User: The target is an SRPBCC family protein from an unclassified Pseudomonas.

Target sequence: MLEQSVAEIYIEAPINAVYDYATQPEHWPQWHPTSLRADVGDGGTPASDVQFVEVVDLMGVELTLNHRVVLDERPLAFATQFTSSKGQGSVRYDLHHQGTGTLFKRTLTYELNEPLPKLNVRMRDISAQAMANLQRRVEALRGA

Starting nanobody, numbered sequentially: EVQLVESGGGLVQAGGSLRLSCVASGITISDDIMAWYRQPPGNERDWVATIDGDDIDYADSVKGRFTVSRDNAKNTLYLQMNSLEPEDTATYYCWDFNNDIWGQGTLVTVSS

Backbone model:
């Protein structure tokens, strides 16, 4: 069964700053609660068709996600598709100017190899925390 | 050497009760997300219940009649099935989400 978690937050920072921080996978452990690490060879924001590995902690299970970038339209959109031993999915970012800041939207779409009906509730809670963390990180970096 | 073994299935009359056990060996299941599934004859496998720590969820069709519990000292997951109905007839499987391991199943037959 295909599941989706959508979260959105306003960030008081210029759109390029939000995009450049959020799309660098090696930053993900700094704001996304399940992300443990990611390795993008040259670092920075990976371009379309680049593949990279992220390791996540999914409810106490360490899981390797094999990502491929499928969209890199700076500063408006970024997306990957990923596979793992437990399932597959995609992460998509959409950014829009709003006032003096940025409206940031993250869409996680996933399908487990075997259904686990309560997981989508936990993923919504995690996504909400991730958005709050991202806002704090980006706004703090701008204030420094 | 890593396995889950279900037991406790059998023939029971409608309105009766059974307790299924799932004994793990080669792994410790105390901190794992565990689930019960069932496969009715000639049908697809259906989710029955999930346990994650103290958090337990049930399919609507079994809620109030089935209870999941865990005995960590015995490395065992239980499914207590009460008020059994003929539509509960199935092979019951336990599943360890963390290790992605299934048991062989135990058959439950509920007669009218």

All structures and shifts in binding here are computed, not measured.

What does F97E+N99I in the nanobody's CDR3 do?

Reply: It ranks lower, with no reliable pose. F97 lies against the target's V61, K86 and L116, while N99 makes no lasting contact. A charge probably suits that largely hydrophobic patch poorly, though the changes are not tested separately.

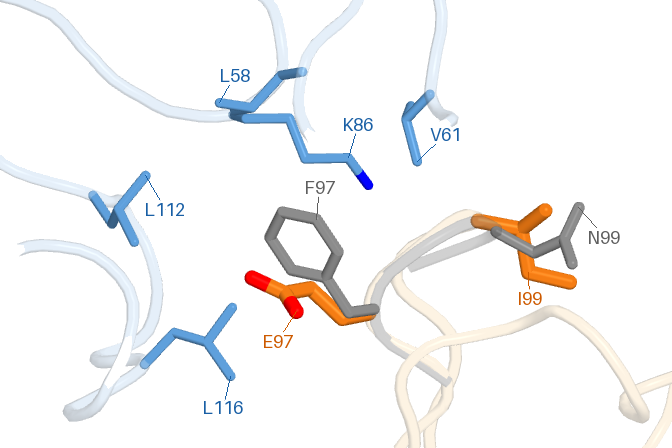
F97E+N99I overlaid on the parent's pose near target V61, K86 and L116, with old side chains gray, new ones orange and target residues blue. Here and below, any dashes link polar atoms that lie close in one sampled model; the text goes by what most predictions agree on, which may be fewer bonds.

User: What about T50W+F97W, in CDR2 and CDR3?

Reply: Predicted binding is stronger, and this becomes the parent. T50 only grazes target L116, whereas W50 meets L116 and R122 and hydrogen bonds to the P117 backbone. W97 extends to target L58 and M59, keeping its backbone hydrogen bond to K86. Both larger side chains plausibly bury more surface.

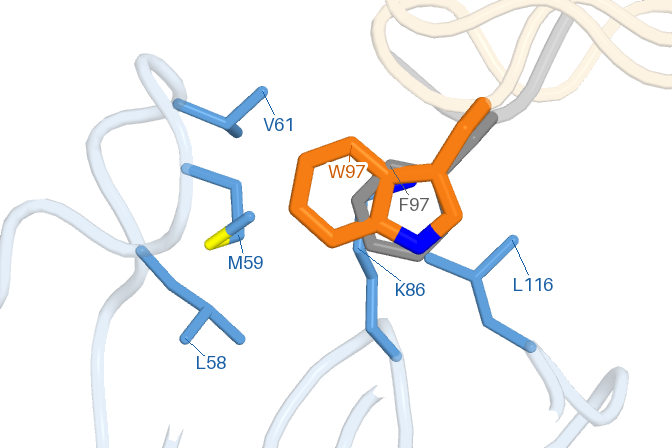
F97W beside target L58, M59, K86 and L116.

User: And I33M in CDR1, together with W50F?

Reply: The pair is predicted to be harmless but no help, so the parent stays. M33 adds target L116 to isoleucine's M59 contact. F50 still touches L116 and R122, but lacks the ring NH to bond with P117. Gains and losses may cancel.

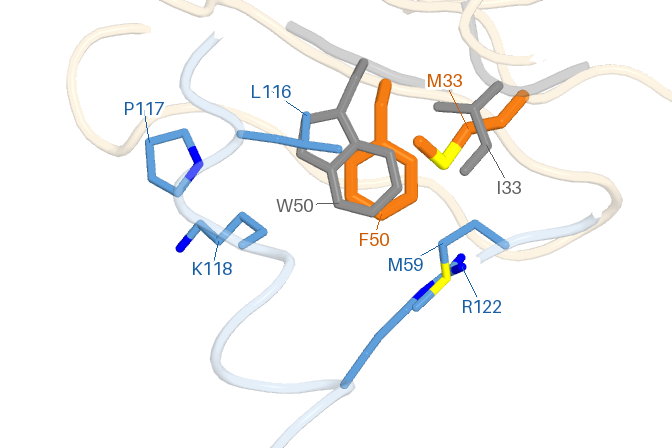
I33M+W50F near target M59, L116, P117 and R122.

User: How does D57Y in CDR2 fare?

Reply: It ranks higher and is carried forward. D57 touches target K118, but their starting salt bridge is absent in the parent. Tyrosine keeps the contact, and its ring may cover the lysine's long carbon chain better.

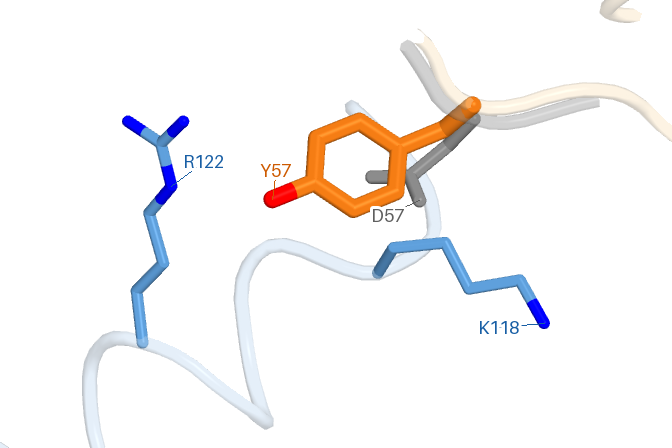
D57Y beside target K118 and R122.

User: What happens with W50T+W97F?

Reply: Restoring these original residues is predicted to diminish binding sharply, and no dependable pose emerges. In the parent, W50 spans target L116 to R122, and W97 covers L58, M59, V61, K86 and L116. The tryptophans appear important as a pair, though their shares are unresolved.

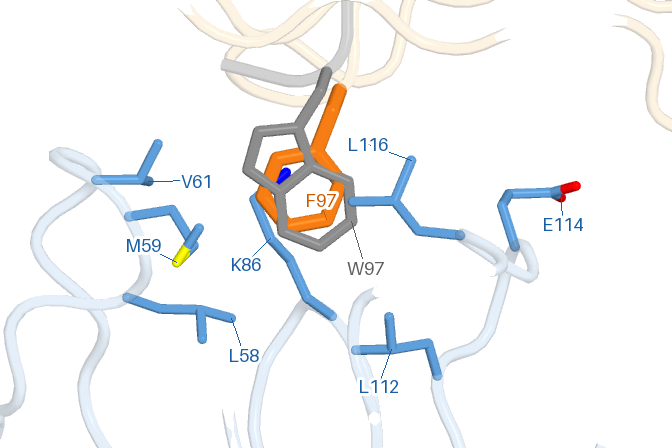
W97F among target L58, M59, V61 and L116.

User: And W50Y with the CDR3 change D100N?

Reply: This variant ranks far lower and cannot be placed reliably. Tyrosine may not reproduce W50's fit and bond to target P117, while D100N removes a charge at the fringe of target K86. Since phenylalanine at 50 is tolerated alongside M33, losing tryptophan is not a sufficient explanation.

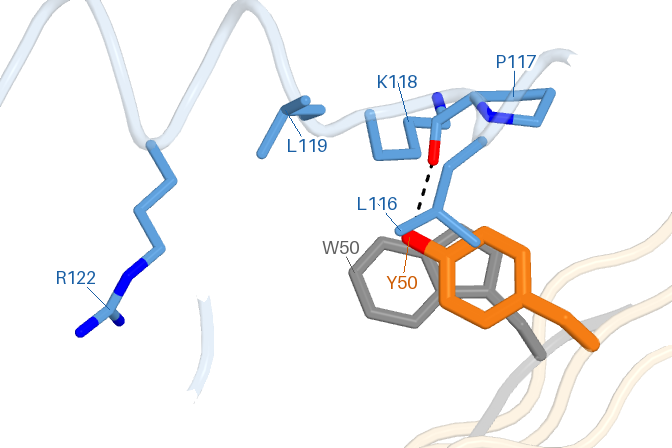
W50Y near target L116, P117, K118 and R122.

User: What does W97D+N98E do in CDR3?

Reply: Predicted binding is much weaker, with the pose left uncertain. The parent sets W97 among hydrophobic target residues and N98 against target V61. Adjacent carboxylates would probably be costly to bury there.

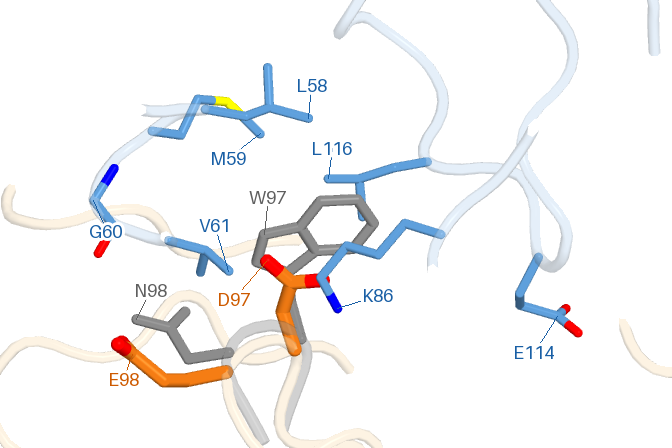
W97D+N98E overlaid on the parent's pose near target L58, M59, V61 and L116.

User: What about D55G in CDR2?

Reply: It is predicted to be harmful. D55 forms a salt bridge with target R122, while glycine makes no stable contact. The binder's D54 takes up the bridge, but W50 loses R122, W97 loses M59, and the binder's R45 no longer pairs with target E114. The cost may lie in this wider rearrangement.

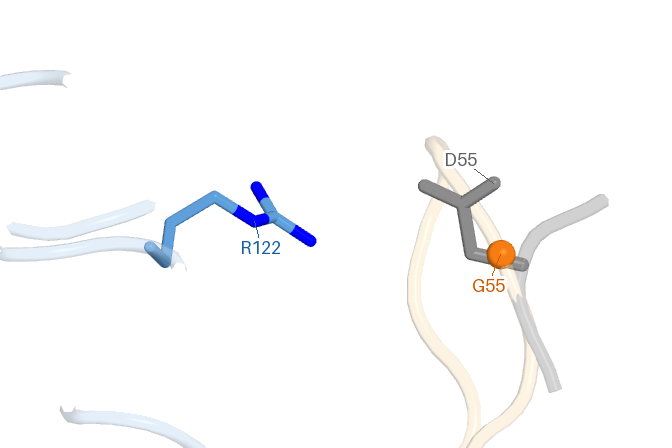
D55G beside target R122.

User: And I33L in CDR1?

Reply: The variant is predicted to bind more tightly and becomes the parent. Leucine keeps target M59 and adds L116, perhaps because it branches farther from the backbone. The binder's W97 also gains a hydrogen bond to the L58 backbone, and its D60 a salt bridge with K118.

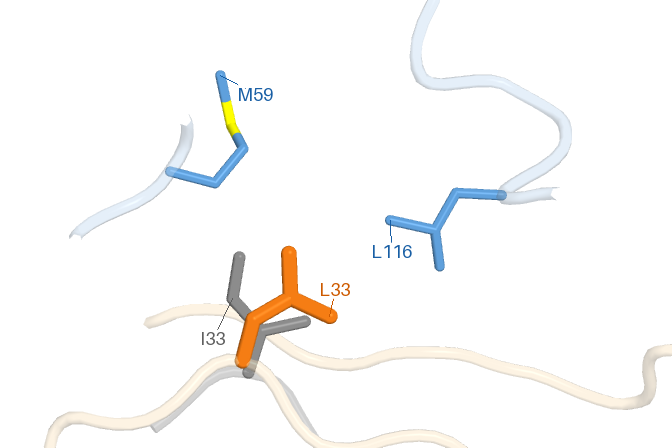
I33L beside target M59 and L116.

User: How about Y57E+N98D?

Reply: It ranks lower, even though E57 adds a salt bridge to tyrosine's contact with target K118. D98 still touches target V61, but W97 loses its hydrogen bonds to the L58 and M59 backbone. Either losing the ring or putting charge beside valine could be responsible.

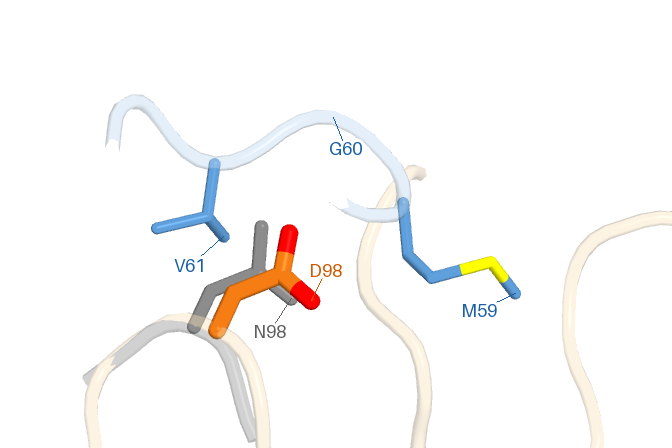
N98D near target M59, G60 and V61.

User: What follows from D52W in CDR2 plus W97V?

Reply: Binding is predicted to be far weaker, and no credible pose is found. Tryptophan cannot replace D52's salt bridge with target R122. Valine has neither W97's reach across the hydrophobic patch nor a side-chain hydrogen bond donor. Either loss could matter.

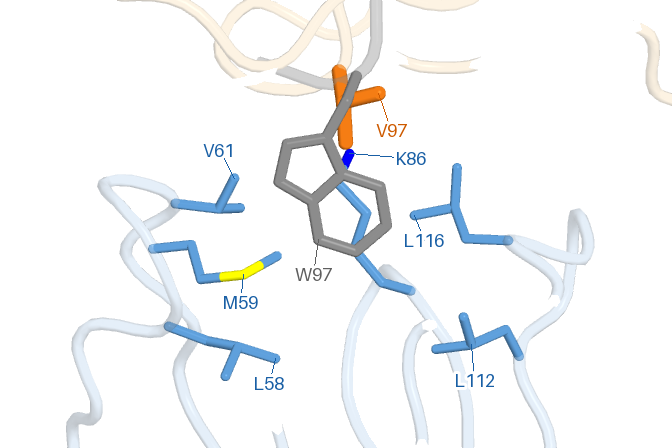
W97V among target L58, M59, V61, L112 and L116.

User: And N98I alone?

Reply: The ranking is essentially unchanged, so the parent stays. Isoleucine keeps asparagine's contact with target V61 and adds G60. The site seems to accept a hydrophobic side chain without necessarily rewarding it.

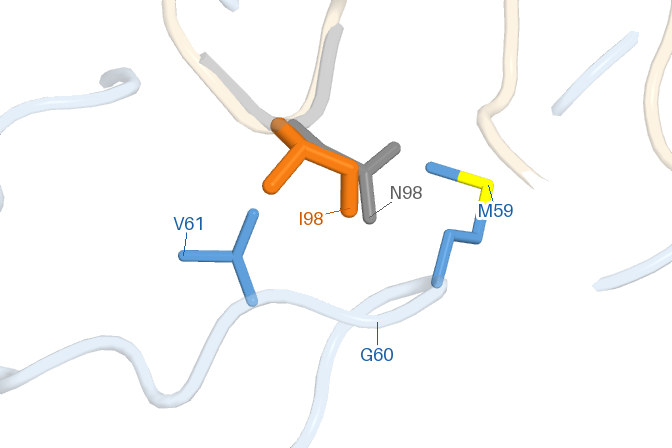
N98I near target M59, G60 and V61.

User: What about L33F with the CDR2 change Y58D?

Reply: It ranks about level with the parent and is not kept. F33 touches target M59 and L116 as leucine does. The binder's Y58 only brushes target K118, whereas D58 bonds to it through its own backbone. W50 loses L116, which may offset that gain.

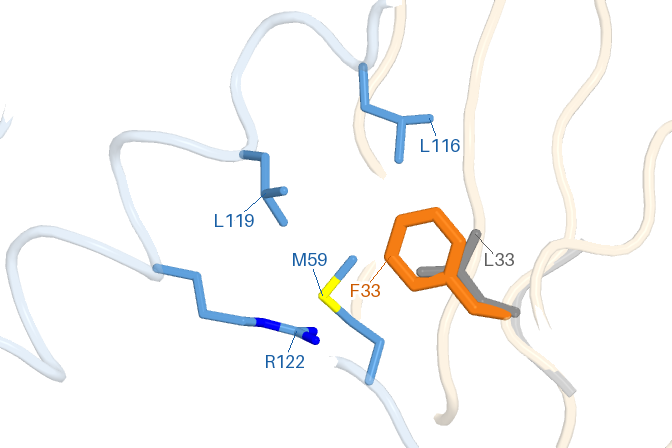
L33F near target M59, L116 and R122.

User: What does D55G+N98V do?

Reply: It is predicted to boost binding and becomes the parent. V98 adds target G60 to the V61 contact. G55 gives up the salt bridge with target R122, but Y57 now hydrogen bonds to that arginine and D52 keeps its own bridge. D55G alone ranks lower in a parent with I33, and the similar N98I is neutral, so the gain may depend on the combination or on L33.

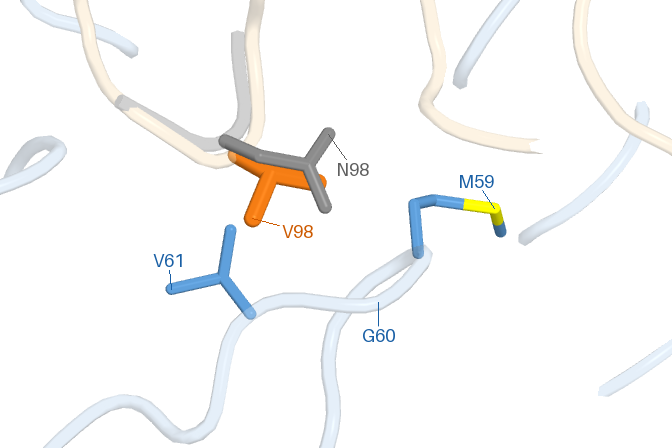
N98V near target M59, G60 and V61.

User: And D52M+W97V?

Reply: This pair is predicted to be very harmful, leaving no trustworthy pose. Methionine cannot form D52's salt bridge with target R122, and valine again removes the broad W97 surface. Both variants at 52 include W97V, so the importance of D52 itself remains uncertain.

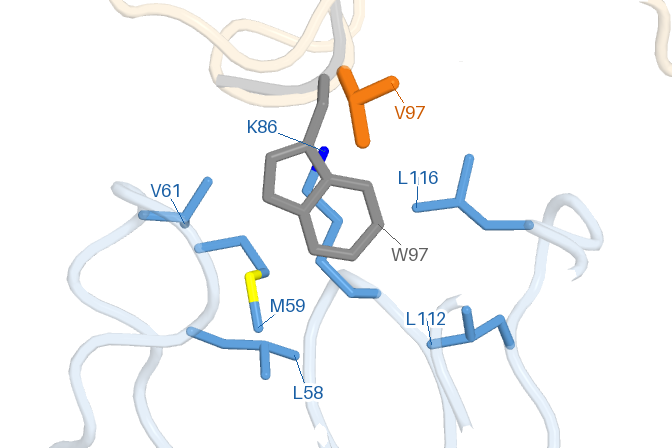
W97V overlaid on the parent's pose near target L58, M59, V61 and L116.

User: Which design is best overall?

Reply: The one carrying I33L+T50W+D55G+D57Y+F97W+N98V. It ranks far higher than the start, with moderate confidence in its predicted interface.

Final sequence: EVQLVESGGGLVQAGGSLRLSCVASGITISDDLMAWYRQPPGNERDWVAWIDGDGIYYADSVKGRFTVSRDNAKNTLYLQMNSLEPEDTATYYCWDWVNDIWGQGTLVTVSS

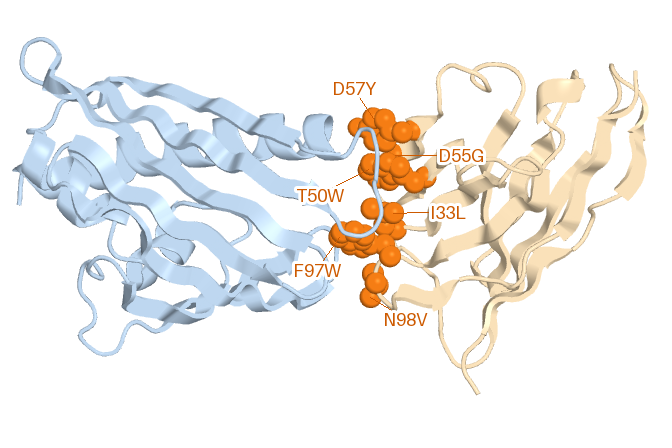
The final complex, with the target pale blue, the binder pale orange and side chains that differ from the start as orange spheres.

User: What does this target want from a binder?

Reply: The predictions favor large aromatics and modest hydrophobic side chains. W97 covers the target patch of L58, M59, V61, L112 and L116 while hydrogen bonding to the backbone, and W50 spans target L116 to R122. Leucine suits binder position 33, against M59 and L116. Tyrosine suits 57, between K118 and R122, with D52 supplying a counter-charge to R122. Valine at 98 and glycine at 55 are favored together, once L33 is present.

The binder's Y37, R45, W47, W95 and W102, never varied, hold the target's E114 to K118 loop, with R45 pairing with E114.

The predictions argue against shrinking both tryptophans. Every variant with a small or acidic residue at 97, or an acid at 98, also ranks lower, though each carries a second change. An extra salt bridge to K118 does not by itself guarantee a better design.